Client: The target is a VRR-NUC domain-containing protein from an unclassified Caudoviricetes phage, possibly just one domain of it: MNYPSESVIQKQSIQALKTMGYTVYRSNSGNGGNYHIQALPKGFSDCFGYDKSGRYFEIEFKDHRGKPRDVQIENHERLTKDHIIHGLARSPEEAIKIVTHGLIGFGF

The starting binder is a nanobody: DVQLVESGGGLVQPGGSLRLSCAASESLSSTYVMAWYRQGPGEQRELVAVIKPRDITIYADSVKGRFTISRDNAKNMVYLLMSNLRPEDTAVYYCNRGPGEPWGQGTQVTVSS

Backbone model:
């Protein structure tokens, strides 16, 4: 059975969230998206965004075998302390669950 | 619901500076973004700047290096410091927490010789 790459999971998840009405940015997107993201801390998640009311979220993506790096775990701990919606998603379904259920620390 | 009132707009010459203010009716949660949008004549409303938790900022490419978003939670204020203004920055500027929240009246910025 073939498992999707992290890149595919990320692309599909971001598209699904945008279709549902969320604002979502890739953390390392270039000028092609008409936006500049400044001063991202070490270990920052792969994407971030907010819902229609402005409630903020971050998502780290991994394929089925991937493990978070130490700097990503440190970021997760800070986000947890600050009560920020975030998690580690291994599928678009998990990314949607993190955001829609307001999960904190899911998958870490 | 939080009520947000924009102010500080005006007429300014190209190259000038202006600071917009957004007054909130109650404390702003640190788990929400705050953003500035603008709408020029005959244009759709566009995102200008976002300040997210931990004060990390996002800017539209068109304002990068010229505009600074900031907030003061003790005063329930969000600011947009605009420098090196250009005629294309002419717009009604709105602050909002999220795009699904009600829009206020905005504050007009006009950059003209």
């Amino acid at each position: 059975m073939n498992y999707p790459s992290e890149s595919v999971i990320q692309k599909q998840s971001i598209q699904a969230l945008k279709t549902m009405g969320y604002t979502v940015y890739r953390s390392n997107s270039g000028n092609g998206g008409n936006y500049h993201i400044q001063a991202l801390p070490k270990g920052f998640s792969d994407c971030f965004g907010y819902d229609k009311s402005g409630r903020y979220f971050e998502i780290e993506f991994k394929d089925h075998r991937g493990k978070p790096r130490d700097v990503q775990i440190e970021n997760h701990e800070r986000l947890t302390k600050d009560h920020i919606i975030h998690g580690l998603a291994r599928s678009p379904e998990e990314a949607i669950k993190i955001v829609t259920h307001g999960l904190i620390g899911f998958g870490f | 619901d939080v009520q947000l009132v924009e102010s500080g707009g005006g007429l300014v010459q190209p190259g000038g500076s202006l600071r917009l203010s957004c007054a909130a009716s109650e404390s702003l949660s640190s788990t929400y973004v705050m953003a500035w949008y603008r709408q020029g004549p005959g244009e759709q409303r566009e995102l200008v700047a976002v300040i997210k938790p931990r004060d990390i900022t996002i800017y539209a490419d068109s304002v990068k290096g010229r505009f600074t978003i900031s907030r003061d939670n003790a005063k329930n204020m969000v600011y947009l410091l605009m420098s090196n203004l250009r005629p294309e920055d002419t717009a009604v500027y709105y602050c909002n927490r999220g795009p699904g929240e009600p829009w206020g009246q905005g504050t007009q910025v006009t950059v003209s010789s």

What does the site look like?

Consultant: The binder's CDR2 runs along target residues 36 to 38, pairing backbones and covering Tyr25, Tyr35, Phe44 and Phe48. It also reaches target Glu58 and Asn75. CDR1 hydrogen-bonds to the backbone of target Gly54 and Tyr56, while CDR3 meets the target's Lys52–Ser53 loop. Numbering is sequential along each chain, with no antibody scheme.

All structures here are predicted, and all outcomes are computed from them rather than measured. Each mutant is compared with the parent sequence, the best design so far.

Client: What does L28I do in CDR1?

Consultant: Predicted stability is about unchanged, so the parent sequence stays. Neither leucine nor its isomer keeps a steady hold on the target.

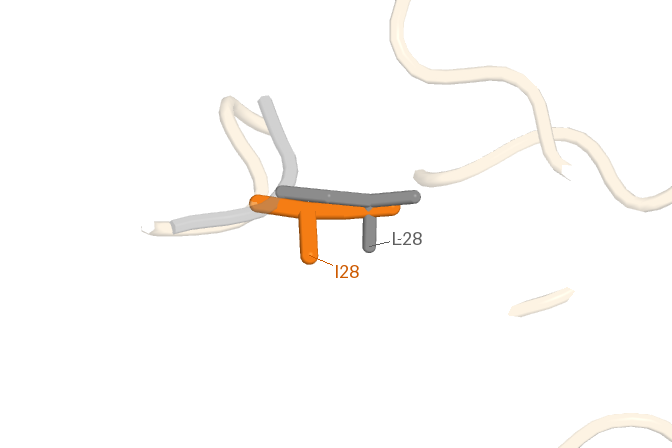
L28I, with no target residue near enough to draw; close-ups show old side chains in gray, new ones in orange and target residues in blue. Only one of the repeated predictions is pictured each time, with dashes for its possible hydrogen bonds; the description keeps to bonds found in a majority of the models.

Client: And T31S/T57D/G100Q, one substitution in each CDR?

Consultant: The calculation disfavors it. Ser31 keeps its backbone bond to target Tyr56 but, lacking threonine's methyl, leaves Ile84. Asp57 loses the backbone bond to target Gln38, while Gln100 adds contact with target Lys52. Either loss could matter.

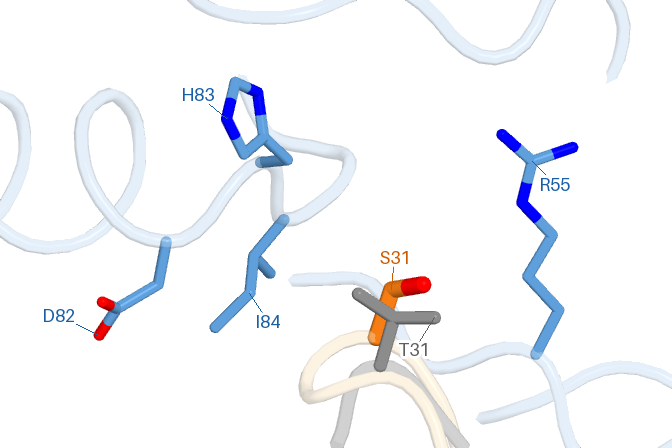
T31S beside target Arg55, Asp82, His83 and Ile84.

Client: What about T31I/G100N?

Consultant: It is predicted to destabilize the complex. Ile31 adds contact with target Arg55 and His83, Asn100 rests against target Lys52, and both backbone bonds survive. Binder Asp61 slips off target Tyr35, but the contacts offer no clear explanation.

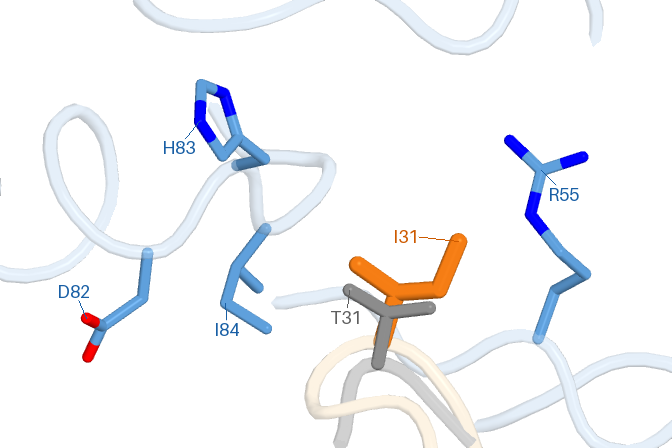
T31I beside target Arg55, His83 and Ile84.

Client: How does R97N/G98Y/P99E fare in CDR3?

Consultant: It is strongly disfavored, with no reliable placement on the target. It replaces Arg97, which bonds to target Ser53, and Pro99, which leans on target Lys52. Losing a flexible glycine and a rigid proline together may reshape the loop.

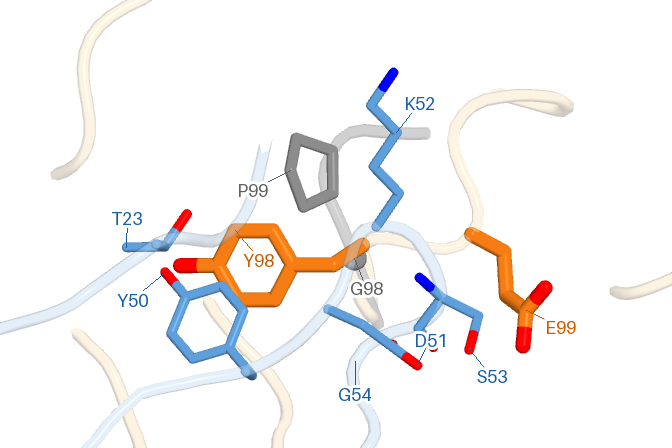
G98Y/P99E laid onto the parent pose, near target Tyr50, Lys52 and Ser53.

Client: And I58S/Y59S/R97N?

Consultant: This is predicted to destabilize the complex greatly, and its geometry is uncertain. In the parent sequence, CDR2's Ile58 nestles among target Tyr25, Tyr35, Ile37 and Phe48. A small polar serine probably covers that hydrophobic patch poorly, though the other substitutions may contribute.

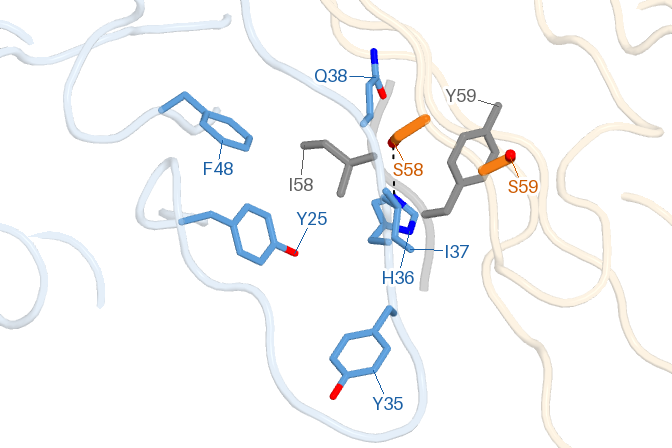
I58S/Y59S near target Tyr25, Tyr35, His36 and Phe48.

Client: What does R97Q do alone?

Consultant: It is predicted to stabilize the complex, and this mutant becomes the parent sequence. Gln97 gives up the hydrogen bond to the target's Ser53 backbone and only grazes that loop, so contacts don't explain the gain. Shedding positive charge near target Lys52 and Arg55 may help.

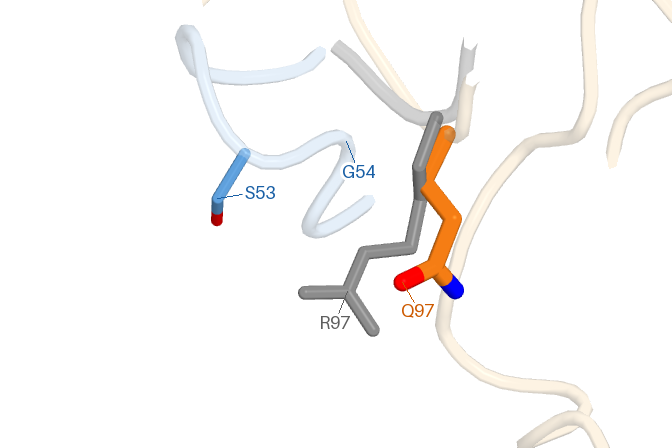
R97Q beside target Ser53 and Gly54.

Client: What about T31N/Y59K?

Consultant: The calculation is roughly indifferent, and neither is kept. Asn31 trades packing against target His83 for a hydrogen bond to its backbone. Both positions keep their main-chain bonds, to target Tyr56 and His36, which may explain why the new side chains are tolerated.

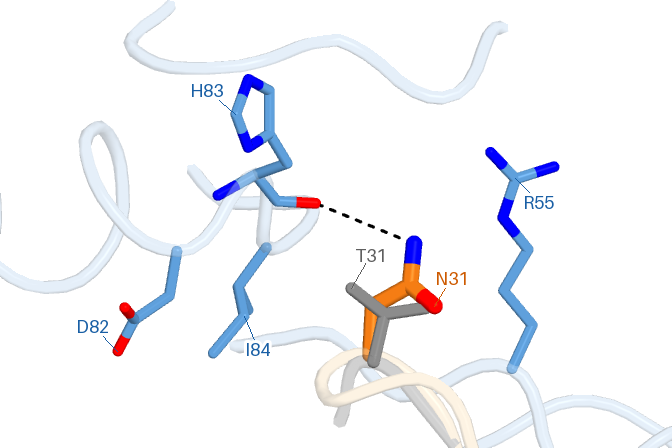
T31N beside target Asp82, His83 and Ile84.

Client: And R54G/D55R in CDR2?

Consultant: The calculation favors the pair, which joins Gln97 in the parent sequence. Binder Arg55 takes over Arg54's hydrogen bond to target Asn75, still near Arg78. Where Asp55 has no lasting contact, the arginine forms a salt bridge with target Glu58 and lies against Phe44, Tyr56 and Leu79. Its long stem and charged tip suit this mixed pocket, and the neighboring glycine may let the loop turn to deliver it.

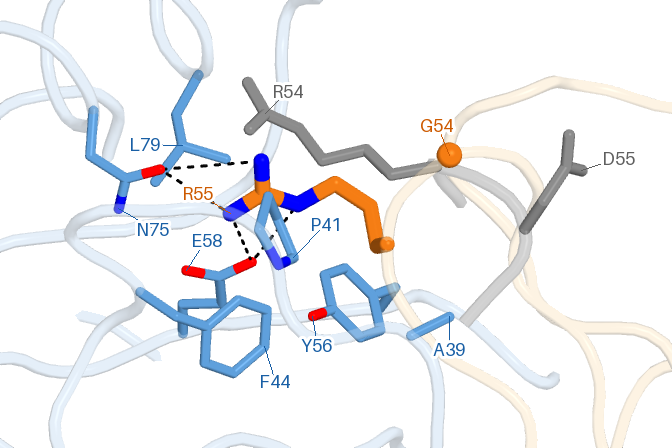
R54G/D55R, with the old binder laid onto the new pose, near target Phe44, Glu58 and Asn75.

Client: How does K52M compare?

Consultant: It is about neutral in the calculation and is not carried forward. Binder Lys52 touches only target Tyr56, whereas methionine also reaches Tyr25, Phe48 and Tyr50. However, binder Arg55 loses its salt bridge and some packing, so the effects may cancel.

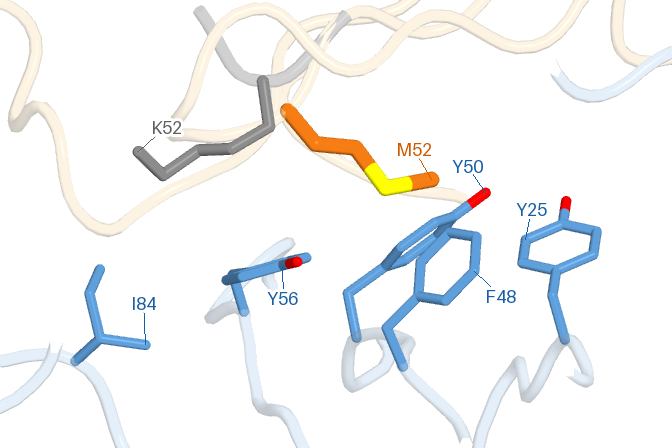
K52M among target Tyr25, Phe48, Tyr50 and Tyr56.

Client: What happens with R55D/Q97R?

Consultant: A large destabilization is predicted. Asp55 loses all the arginine's pocket contacts, and an acid is a poor partner for target Glu58. Binder Ile56 also leaves target Phe44 and Phe48. Arg97 only brushes the target, and its share of the cost can't be separated.

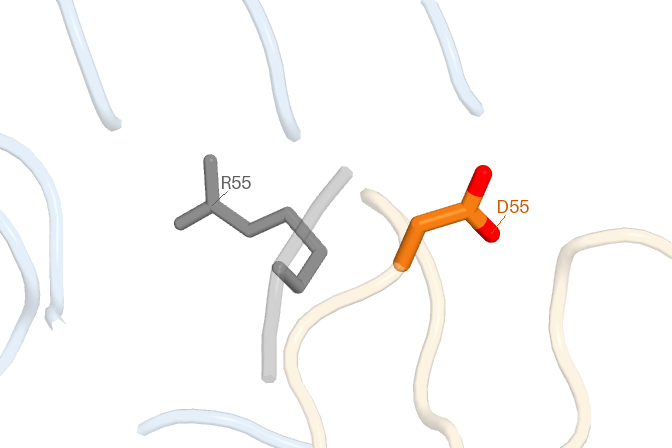
R55D, with the old binder laid onto the new pose and no target residue near enough to draw.

Client: And G54R?

Consultant: It is strongly disfavored. Arg54 enters the pocket and pairs with target Glu58, while binder Arg55 loses that salt bridge and its aromatic contacts. The arginines seem to compete in this version of the loop, though the exchange hardly explains so large a penalty.

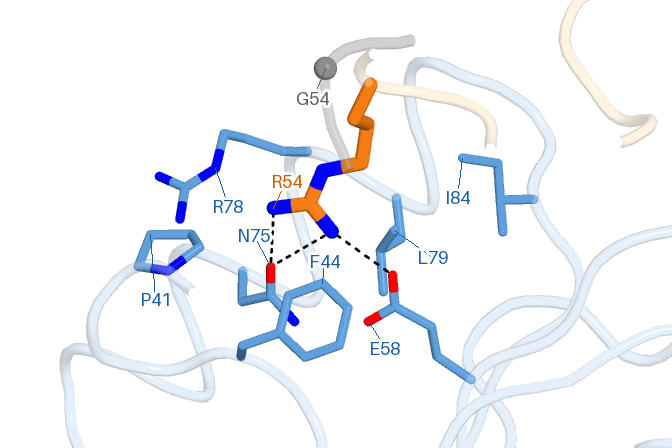
G54R near target Phe44, Glu58, Asn75 and Arg78.

Client: What about Q97K?

Consultant: Lysine is predicted to destabilize the complex markedly. Like glutamine, it only skims target Ser53 and Gly54, but binder Arg55 loses packing against target Phe44 and Tyr56. Together with R97Q, this suggests that positive charge is unwelcome at 97.

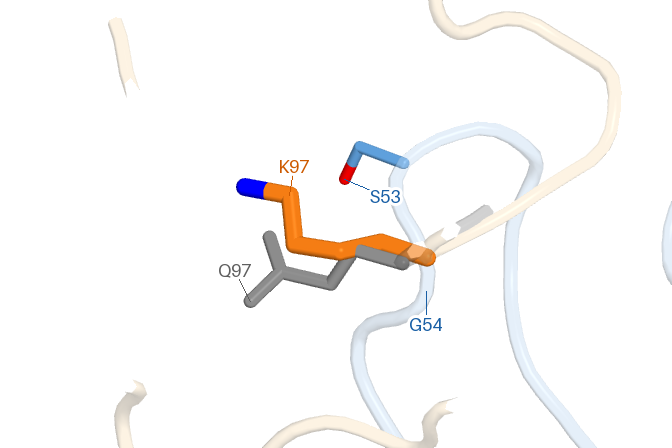
Q97K beside target Ser53 and Gly54.

Client: How does Y32R/I58P do?

Consultant: The calculation heavily disfavors it and finds no dependable arrangement. The mutant removes Tyr32's ring from target Ser53, Gly54 and Arg55, and Ile58 from the aromatic patch. Arginine may be repelled by target Arg55, and proline may distort CDR2's backbone pairing.

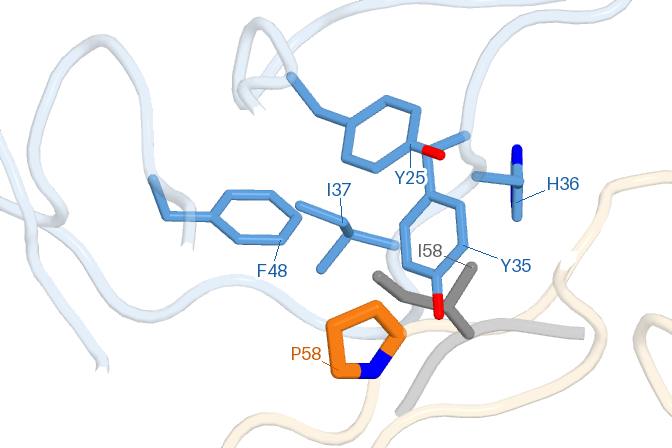
I58P near target Tyr25, Tyr35 and Phe48.

Client: And P99W?

Consultant: It is predicted to destabilize the complex severely, leaving the binder's position unresolved. Pro99 fits against target Tyr50 and Lys52. Tryptophan is probably too bulky there, and it lacks proline's restraint on the backbone.

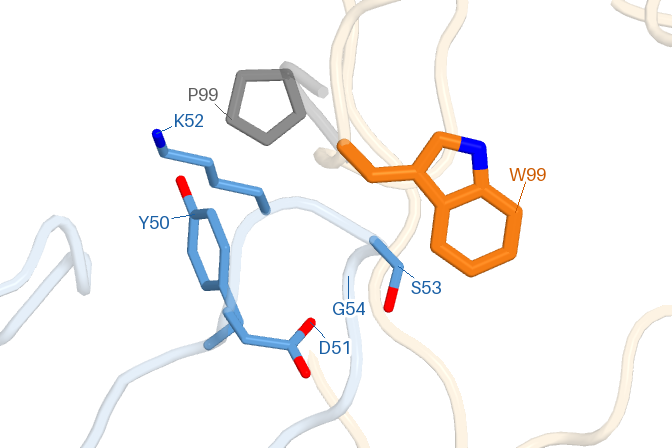
P99W laid onto the parent pose, near target Tyr50, Asp51 and Lys52.

Client: What does G54H/P99H do?

Consultant: It is disfavored by a wide margin. His54 gains a hydrogen bond to target Asp82 and His99 a backbone bond to target Lys52, but proline's packing disappears, and binder Val50 leaves target Tyr50. The new polar bonds apparently don't repay the lost fit.

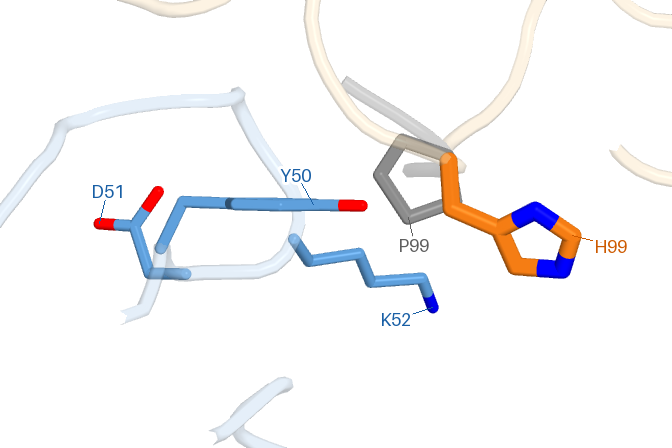
P99H beside target Tyr50, Asp51 and Lys52.

Client: What about G54I?

Consultant: The predicted destabilization is large. Ile54 merely grazes target Glu58, while binder Arg55 loses its salt bridge there and its contact with target Phe44 and Tyr56. The branched side chain seems to dislodge the arginine without replacing it.

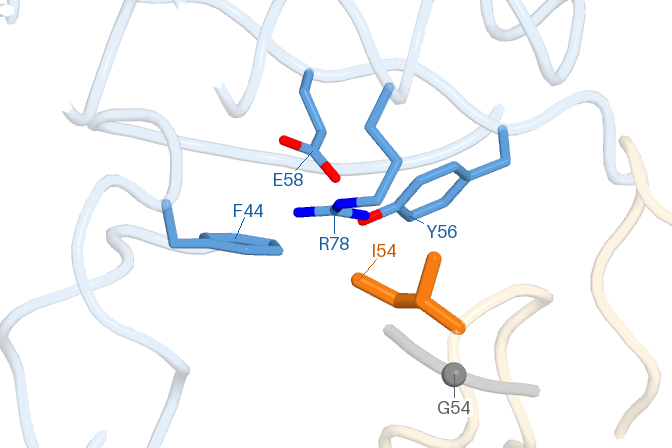
G54I near target Phe44, Tyr56, Glu58 and Arg78.

Client: And Y32G/G54A/G98A?

Consultant: This mutant is strongly disfavored, with no trustworthy model of the complex. It deletes Tyr32's contact surface and adds methyl groups at two glycines, possibly restricting CDR2 and CDR3. No single substitution can be blamed.

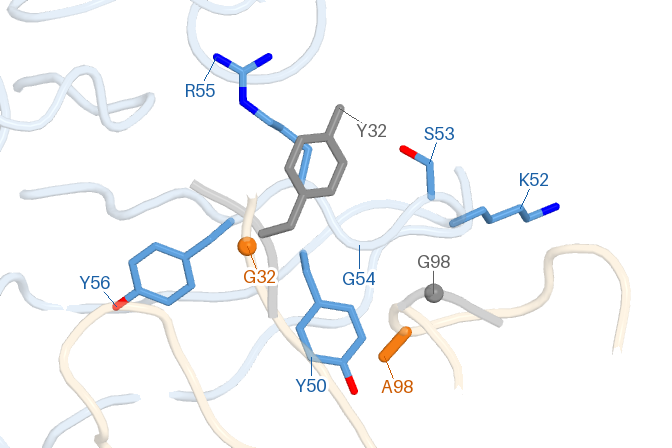
Y32G/G98A laid onto the parent pose, near target Ser53, Gly54 and Arg55.

Client: How does R55G fare?

Consultant: It is predicted to destabilize the complex greatly, and no clear binding mode emerges. Glycine offers nothing to target Glu58, Asn75 or the surrounding hydrophobic residues. As a lone substitution, it argues that the pocket needs its arginine.

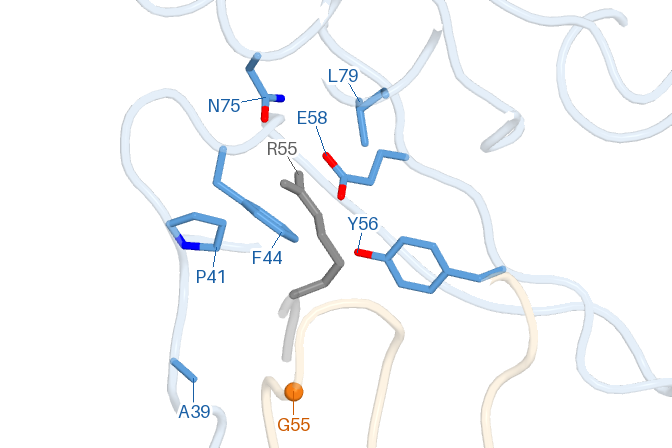
R55G laid onto the parent pose, near target Phe44, Glu58 and Asn75.

Client: What about K52P/G54R/Y59T?

Consultant: The calculation favors it, and it becomes the parent sequence. Arg54 takes over from binder Arg55, pairing with target Glu58, bonding to Asn75 and lying against Phe44, Tyr56 and Leu79. Pro52 keeps lysine's contact with target Tyr56, binder Pro53 joins it, and Thr59 retains the backbone bond to target His36. Since G54R alone is strongly disfavored, its companions matter. Pro52 may set the loop's shape or relieve crowded positive charge, but its effect isn't separated from Thr59's.

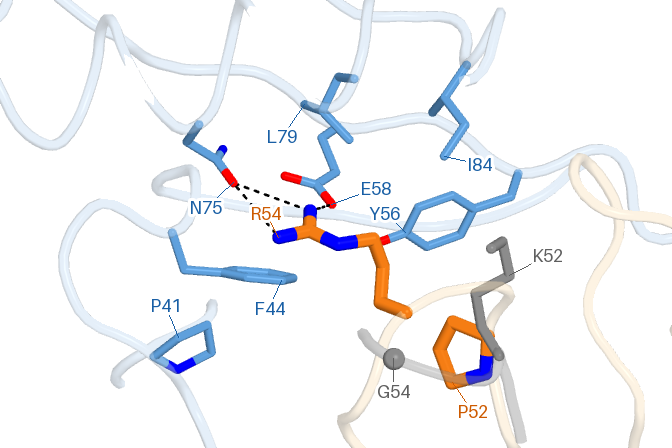
K52P/G54R near target Phe44, Tyr56, Glu58 and Asn75.

Client: Which design is best overall?

Consultant: That mutant, which the calculation favors far above the start. Its net substitutions are K52P/D55R/Y59T/R97Q, with position 54 back at arginine: DVQLVESGGGLVQPGGSLRLSCAASESLSSTYVMAWYRQGPGEQRELVAVIPPRRITITADSVKGRFTISRDNAKNMVYLLMSNLRPEDTAVYYCNQGPGEPWGQGTQVTVSS

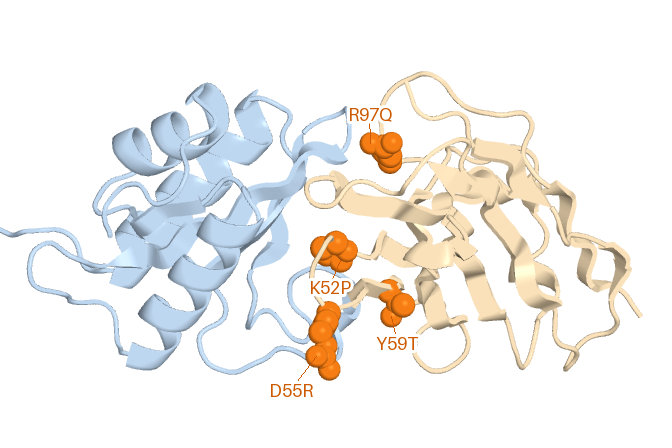
The final complex, with the target pale blue, the binder pale orange and side chains that differ from the start as orange spheres.

Client: So what does this target want from a binder?

Consultant: The predictions favor a CDR2 arginine that reaches target Glu58 and Asn75 while resting against Phe44, Tyr56 and Leu79. It can come from position 55 beside a glycine, or from 54 in the design with Pro52 and Thr59, so the loop has to be judged as a whole.

The favored designs keep hydrophobic Val33, Ile56 and Ile58 over the target's aromatic residues, Tyr32 along target residues 53 to 55, and compact Pro99 against target Tyr50 and Lys52. The evidence for Tyr32 and Ile58 comes only from combined substitutions, and Val33 and Ile56 are untested. Backbone bonds from binder positions 31, 33, 57, 59, 61 and 100 frame the interface, with 59 accepting several side chains. At 97, neutral glutamine is preferred.

The predictions argue against positive charge at 97, bulky rings at 99, serine or proline at 58, and displacing the pocket arginine without a replacement. Extra contacts alone don't ensure better predicted binding, because a gain in one place often comes with a loss in another.